Scientist: The target is a Metanogen output domain-containing protein from Thermofilum pendens: MNASFLGSLLKVLYNRLTLTKGQIALASRLLASEVFGPAPESKLTVIDAASKALSYLGLRAEVSIEKGVLTVSLPCPATECVLREICPVPYFVAASVDLLSGVKCYPVQGGNGTVVSLSDGKCTFKLRVYEV

The starting design is an antibody Fv: VH: EVHLLESGGNLVQPGGSLRLSCAASGFTFSGYDMSWVRQAPGKGLEWVSGVFPFGLGTDYADAVKGRFTITRDNSKNTLYLQMNSLRAEDTAIYYCAKFSWRPNDGGFNSWGQGTLVTVSS VL: DIQMTQSPSSLSASVGDRVTITCQASQDITILLAWYQQKPGKAPELRIYDASRLHTGVPSRFSGSGSGTDFTFTISSLQPEDIATYYCQQDWALPWTFGPGTKVDIK

This is the structural model for those sequences.
């Protein structure tokens, strides 16, 4: 499957058929459950859960956590994801972390509602990690 | 019970072609990553190729790219490996293996018995 | 490609001994490492996945640890049925790669 085709299809769905970030988040939770479910008795750490989700997606990324923010940074394969507002990757990783670690997390939006930033050939997204 | 059975291994000449099959049962075949892993006589394990569900595609070890094609037929619960332009170094036992991403049942947790491919003139 | 190495290449130990095998990845693979046991003439069998998770039905004398680049596989009390070759394998990045194997024998 051409990643450019998938990105173009998502753009049409978002711009013409009212696909919402909420629907992407829900679909991401459903997919994470299909791939990784059921939730493990011995929970993964947030870092390990994120790493497992990224490996499943075939994304070679640096993952770190600081002050309740999980940062994922990788060489920009996401340049083929033409809409940084609706990239499903941050939503899928967040859903996977919730399932695998039991820790709620949510994509951090930048200006103009983007969930992925592009700088110096790197694509970065951040998840806010909520611990009770 | 998960069962994987490879077939199609044979003696072939260099430059020849061969198609391997792996019949699967005991699990929802369409939901799992499937791979071919090979082992040359007296040597270690080498991942050859994988096919991934949910549209994530296929991938190949560098040594076989352009010569081997992995496919799956979910309606027949069967994995295939088409091997073209075979070389002596492709001589190995070829294993079919099921990979799981699940934290409660992960890794290459089921393997077939293997099928022998011999490439010799 | 991620290169995997193992040490030692072979070992001999007595029944009841603690056996330790190490595996090193050429780059950070987080915890995405598995260990397989292969007996002569047989297919490999999973022992450990995700660095430290014991596969269902595997005896508790087997364990794994590590993250990043350095990983350890331990048999706490070697049994005669543990004679095999042991392989590590990373599933962090495609192509997935195996270590060269460690043969374990009984003195």
């Amino acid at each position: 499957m051409n990643a450019s085709f998938l990105g173009s299809l998502l753009k049409v769905l978002y711009n013409r058929l009212t696909l919402t970030k909420g629907q992407i988040a829900l679909a991401s939770r459903l997919l994470a459950s299909e791939v990784f479910g059921p939730a493990p008795e011995s929970k993964l750490t947030v870092i390990d859960a994120a790493s497992k989700a990224l490996s499943y997606l075939g994304l070679r990324a640096e993952v770190s956590i600081e002050k309740g923010v999980l940062t994922v940074s990788l060489p920009c394969p996401a340049t083929e994801c033409v809409l940084r507002e609706i990239c499903p990757v941050p939503y899928f990783v967040a859903a996977s972390v919730d399932l695998l670690s039991g820790v709620k997390c949510y994509p951090v939006q930048g200006g103009n509602g983007t969930v992925v930033s592009l700088s110096d050939g790197k694509c970065t997204f951040k998840l806010r990690v909520y611990e009770v | 019970e998960v069962h994987l059975l490879e077939s199609g291994g044979n003696l072939v000449q260099p430059g020849g072609s061969l198609r391997l099959s792996c019949a699967a049962s005991g699990f929802t075949f369409s939901g799992y990553d499937m791979s071919w892993v090979r082992q040359a006589p007296g040597k270690g394990l080498e991942w050859v190729s994988g096919v991934f569900p949910f549209g994530l595609g296929t991938d190949y070890a560098d040594a076989v790219k352009g010569r081997f094609t992995i496919t799956r037929d979910n309606s027949k619960n069967t994995l295939y490996l088409q091997m073209n332009s075979l070389r002596a170094e492709d001589t190995a036992i070829y294993y079919c293996a099921k990979f799981s991403w699940r934290p409660n049942d992960g890794g290459f947790n089921s393997w077939g018995q293997g099928t022998l491919v011999t490439v010799s003139s | 490609d991620i290169q995997m190495t193992q040490s030692p290449s072979s070992l001999s130990a007595s029944v009841g001994d603690r056996v330790t095998i190490t595996c090193q990845a050429s780059q950070d693979i987080t915890i995405l490492l598995a260990w397989y046991q292969q007996k002569p003439g047989k297919a490999p069998e999973l022992r450990i996945y995700d660095a430290s998770r014991l596969h269902t039905g595997v005896p508790s004398r087997f364990s794994g640890s590590g993250s990043g680049t350095d990983f350890t596989f331990t048999i706490s009390s070697l049994q005669p049925e543990d004679i095999a070759t042991y392989y590590c394998q990373q599933d962090w990045a495609l192509p997935w790669t195996f270590g060269p194997g460690t043969k374990v024998d009984i003195k």

How does it sit?

Colleague: Every structure and binding effect here is a computed prediction, not a measurement. H: and L: mark the heavy and light chains, each numbered sequentially; unprefixed residues are the target's.

In CDR-H3, H:Trp101 lies against Val35, Phe36, Ser55 and Tyr56 of two target helices, while H:Arg102 through H:Asn104 follow the stretch from Glu34 to Pro40. CDR-H2 touches Leu31, Val35 and Tyr56. The light chain covers the helix from Asp48 to Ser55, forms a salt bridge with Lys52, and reaches Ser42 and Arg60.

Scientist: What does H:N104D do?

Colleague: It is predicted to bind far more weakly. H:Asn104 rests on Pro40, but with aspartate no reliable pose emerges. The shapes are similar, so the negative charge, near Glu41, may be responsible.

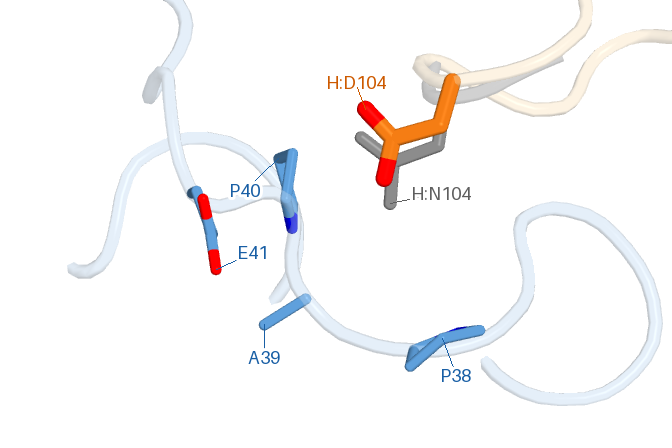
H:N104D beside Pro38 through Glu41, with the old side chain gray, the new one orange and target residues blue. Throughout, dashed lines are the polar contacts of just the one model drawn; only those that persist from model to model count as bonds in the text.

Scientist: And L:D50N+L:R53K, in CDR-L2?

Colleague: The pair is far inferior by the score, and its placement is uncertain. L:Asp50 supplies the salt bridge to Lys52, which neutral asparagine cannot, and L:Arg53 hydrogen-bonds to the Ser42 backbone. Either change could matter.

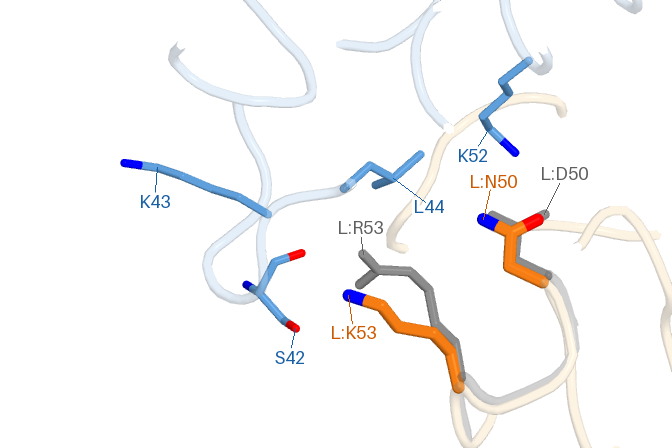
L:D50N+L:R53K laid onto the earlier pose, near Ser42 and Lys52.

Scientist: What about H:P103L+L:L32N?

Colleague: Predicted binding diminishes sharply, with no dependable pose. In the parent sequence, H:Pro103 nestles among Phe36, Pro40 and Leu100, and L:Leu32 leans on Lys52. Leucine may crowd the first site, or polar asparagine may pack poorly at the second.

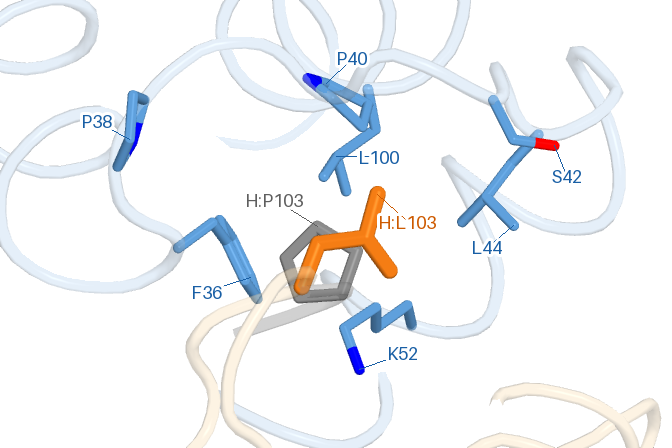
H:P103L among Phe36, Pro40 and Leu100.

Scientist: How does H:G55N fare in CDR-H2?

Colleague: By the score it is far inferior. H:Gly55 only grazes Met1, yet the variant cannot be placed with confidence. That faint contact doesn't explain the result.

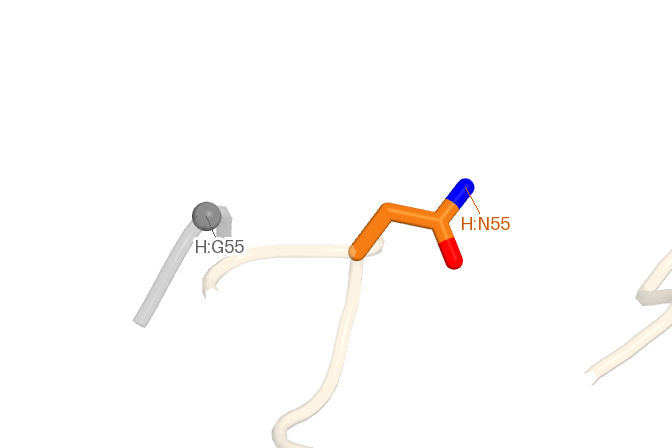
H:G55N laid onto the earlier pose, with no target residue close enough to draw.

Scientist: And H:G55I?

Colleague: It is predicted to bind more tightly and becomes the parent sequence. Isoleucine reaches Tyr56 and Leu57, and H:Arg102 gains contact with Val35. A nonpolar side chain probably suits this hydrophobic patch better than glycine or asparagine.

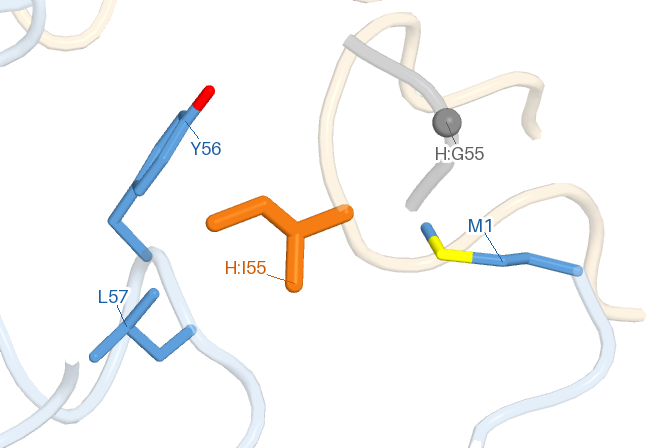
H:G55I near Met1, Tyr56 and Leu57, with the old binder laid onto the new pose.

Scientist: What happens with H:G106S in CDR-H3?

Colleague: This mutation is predicted to diminish binding. Glycine has no steady contact, whereas serine hydrogen-bonds to Lys52. However, H:Trp101 trades its backbone hydrogen bond to Lys52 for packing, and H:Arg102 loses contact with Val35 and Phe36. The new bond seems to cost the loop its fit.

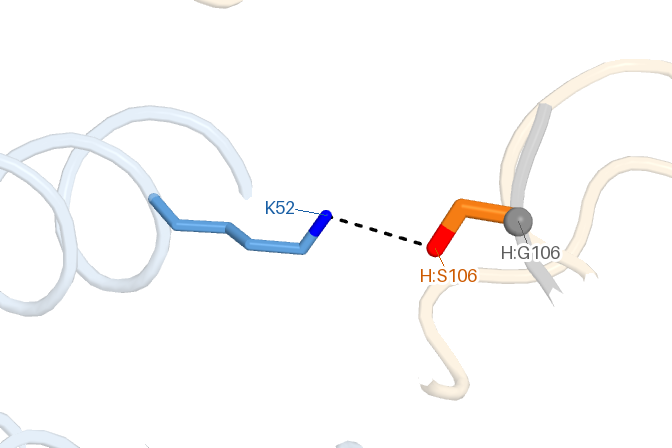
H:G106S beside Lys52.

Scientist: Is H:N104Y any different?

Colleague: It is predicted to bind much more weakly. H:Asn104 now hydrogen-bonds to the Pro38 backbone; tyrosine instead lies on Pro38 and Pro40 and bonds to the Glu41 backbone. H:Trp101 loses its bond to Lys52 and H:Arg102 its Val35 contact, suggesting that the rigid ring shifts its neighbors.

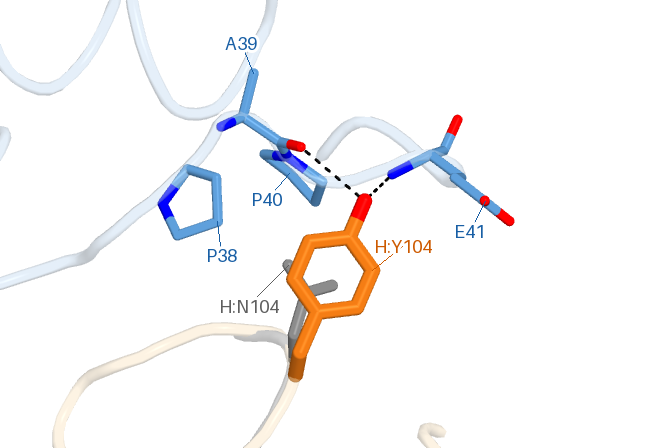
H:N104Y along Pro38 through Glu41.

Scientist: What does the H:R102F step show?

Colleague: It is far inferior by the score. Phenylalanine keeps the packing on Val35 and Phe36, but cannot replace arginine's hydrogen bonds to the backbone of Glu34 and Gly37. H:Trp101 and H:Asn104 also each lose a bond. Where this helix ends, exposed carbonyls probably need a donor.

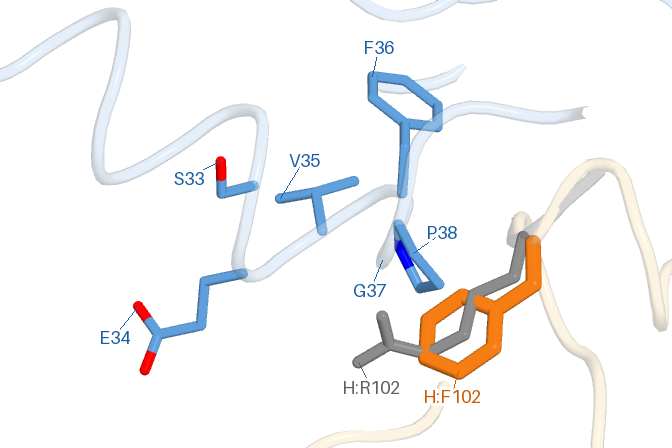
H:R102F near Glu34 through Gly37.

Scientist: And L:A93M in CDR-L3?

Colleague: It is about level by the score, so the parent sequence stays. Both side chains lie against Arg60, and the extra length finds no new partner.

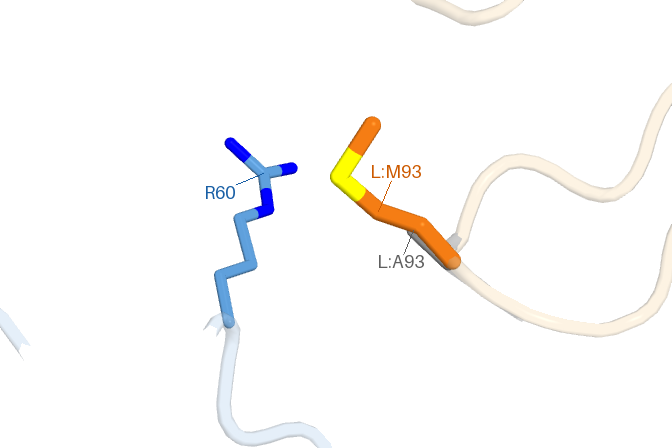
L:A93M beside Arg60.

Scientist: How about H:L56P+L:D50N?

Colleague: Together they are predicted to diminish binding greatly, leaving no trustworthy pose. Proline may distort CDR-H2, where H:Leu56 now touches Gly58, and the charge that pairs with Lys52 is removed again. Both variants carrying L:D50N fare poorly, but neither isolates it.

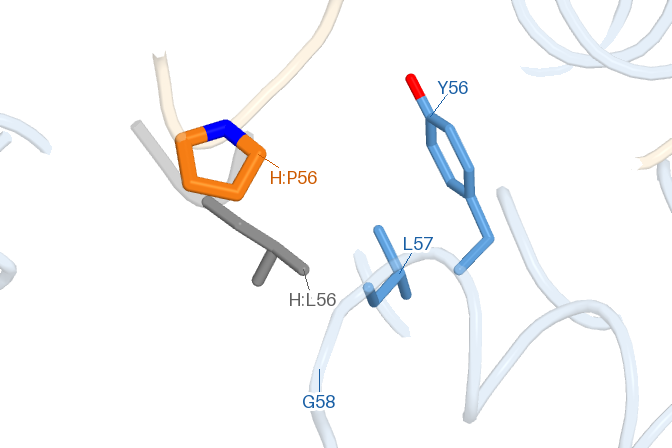
H:L56P near Tyr56, Leu57 and Gly58.

Scientist: What follows from H:F54G+H:I55G?

Colleague: The variant is predicted to bind far more weakly. Both original side chains cover Tyr56, and H:Ile55 also meets Leu57; neither glycine holds a contact. Lost hydrophobic packing and a floppier loop are plausible causes.

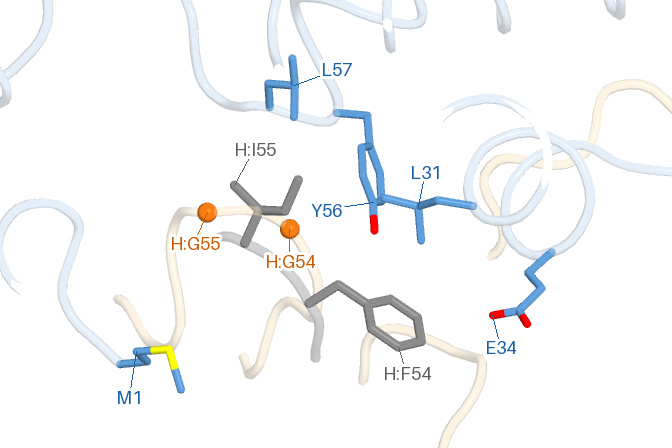
H:F54G+H:I55G near Leu31, Glu34, Tyr56 and Leu57.

Scientist: And H:F52R, in the same loop?

Colleague: It is predicted to boost binding and is carried forward alongside H:G55I. Phenylalanine makes no lasting target contact, while arginine hydrogen-bonds to the Tyr56 backbone. Its reach and donor groups apparently put an idle position to use.

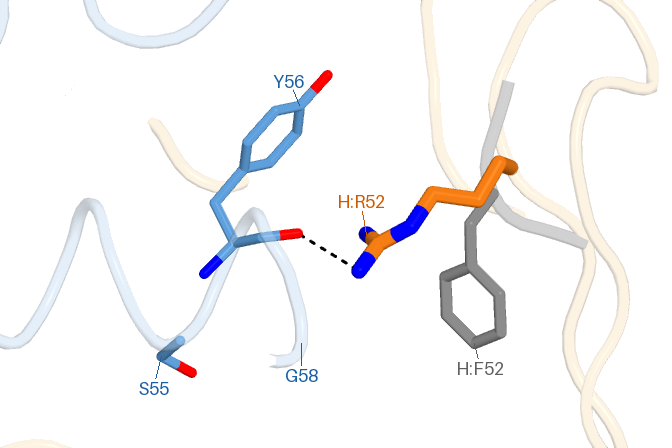
H:F52R near Ser55, Tyr56 and Gly58.

Scientist: What does L:R53Y do?

Colleague: By the score, it is far inferior. Tyrosine keeps the hydrogen bond to the Ser42 backbone and adds packing there, while H:Phe54 gains contacts with Glu34 and Val35. These contacts don't explain the drop, though losing the positive charge might contribute.

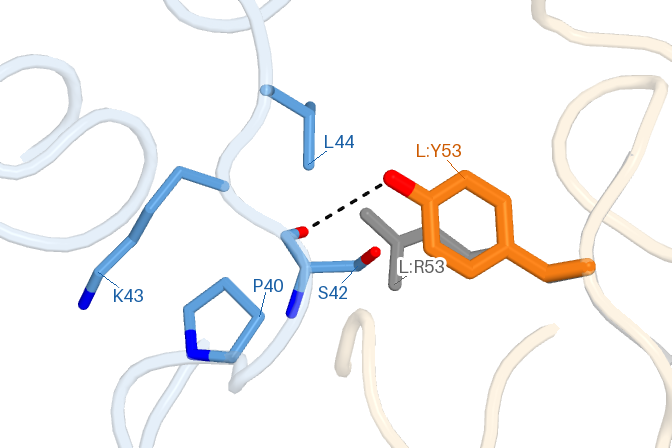
L:R53Y near Pro40, Ser42 and Leu44.

Scientist: And H:P103F+L:I31A?

Colleague: This pair is predicted to bind much more weakly. H:Phe103 makes a backbone-to-backbone bond with Phe36 and touches Pro40, Leu44 and Leu100, but H:Arg102 loses its bond to Gly37, and H:Asn104 lets go of Pro38 and Pro40. Shortening L:Ile31 also nearly removes its Asp48 contact. Crowding by the ring is plausible, though either mutation could be responsible.

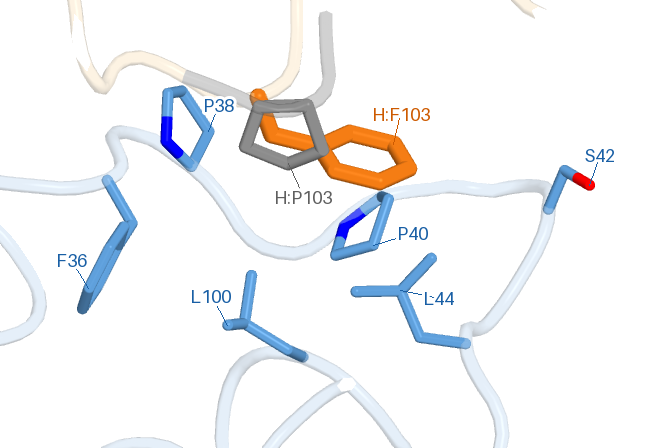
H:P103F among Phe36, Pro40, Leu44 and Leu100.

Scientist: How does H:G106S behave on the current parent sequence?

Colleague: It is again inferior by the score. Serine bonds to Lys52 as before, while H:Arg102 loses Phe36 and H:Asn104 its bond to Pro38. The repetition suggests that glycine helps preserve the loop's shape.

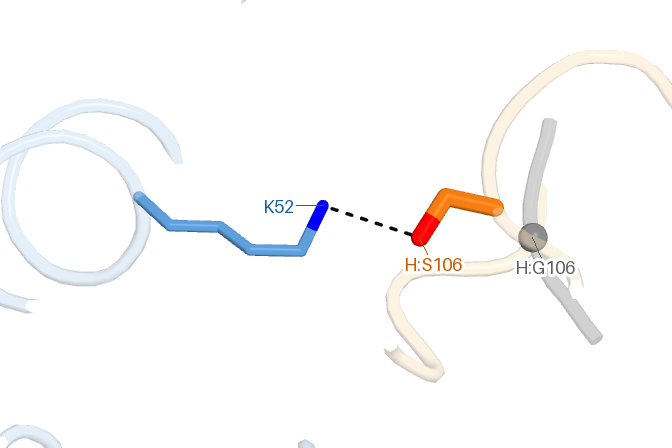
H:G106S next to Lys52.

Scientist: What about H:P103A+H:N104R?

Colleague: The pair is predicted to bind more tightly and becomes the parent sequence. Unlike proline, alanine has a backbone NH, and it forms a backbone bond with Phe36, keeping the Pro40 contact but giving up Leu100. H:Arg104 lies along Pro38 and bonds to the Ala39 backbone, replacing asparagine's Pro38 bond and Pro40 contact. L:Ile31 gains Leu44, while H:Arg102 loses Phe36. A small residue beside a flexible donor may fit this loop well, but their contributions can't be separated.

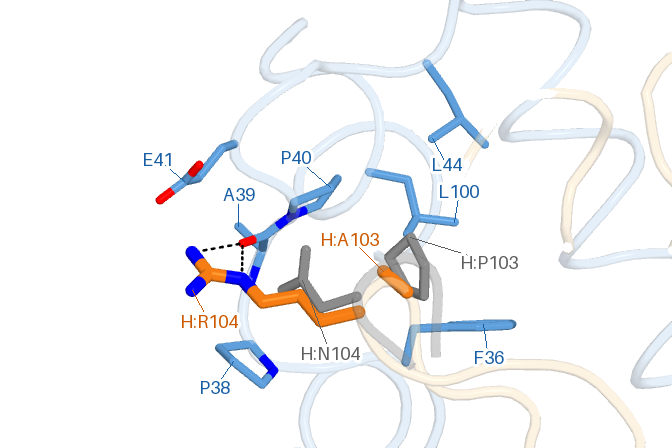
H:P103A+H:N104R along Phe36, Pro38, Ala39 and Pro40.

Scientist: Which design is best overall?

Colleague: The one carrying H:F52R+H:G55I+H:P103A+H:N104R, which has a confidently modeled interface and is far superior to the start by the score: VH: EVHLLESGGNLVQPGGSLRLSCAASGFTFSGYDMSWVRQAPGKGLEWVSGVRPFILGTDYADAVKGRFTITRDNSKNTLYLQMNSLRAEDTAIYYCAKFSWRARDGGFNSWGQGTLVTVSS VL: DIQMTQSPSSLSASVGDRVTITCQASQDITILLAWYQQKPGKAPELRIYDASRLHTGVPSRFSGSGSGTDFTFTISSLQPEDIATYYCQQDWALPWTFGPGTKVDIK

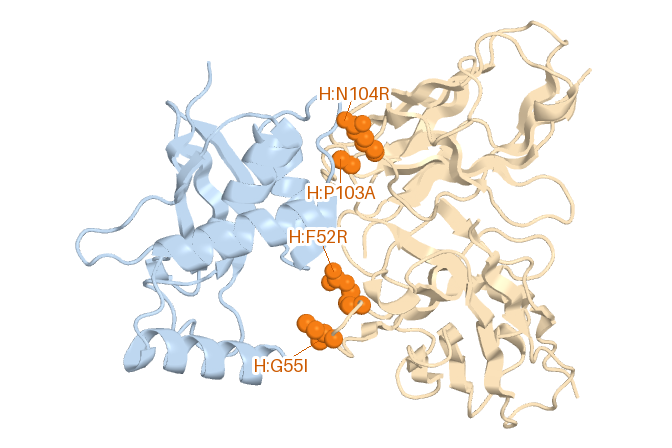
The final complex, with the target pale blue, the binder pale orange and changed side chains as orange spheres.

Scientist: So what does this target want from a binder?

Colleague: The predictions favor hydrogen bonds to its exposed backbone: arginine at H:52 for Tyr56, arginine at H:102 for Glu34 and Gly37, and the H:Ala103 and H:Arg104 pair for Phe36 and Ala39. H:Trp101 provides hydrophobic packing throughout, though it is never varied. Isoleucine is favored at H:55, although its contacts are not prominent in the final model, and glycine at H:106.

On the light chain, they favor keeping L:Asp50 opposite Lys52, L:Arg53 at Ser42, and nonpolar L:Ile31 and L:Leu32, though only L:Arg53 is changed on its own. L:93 accepts alanine or methionine.

They disfavor aromatic rings at H:102, H:104 and L:53, aspartate at H:104, asparagine at H:55, glycines at both H:54 and H:55, and possibly bulk at H:103. An added contact is a poor bargain when neighboring residues lose their hold.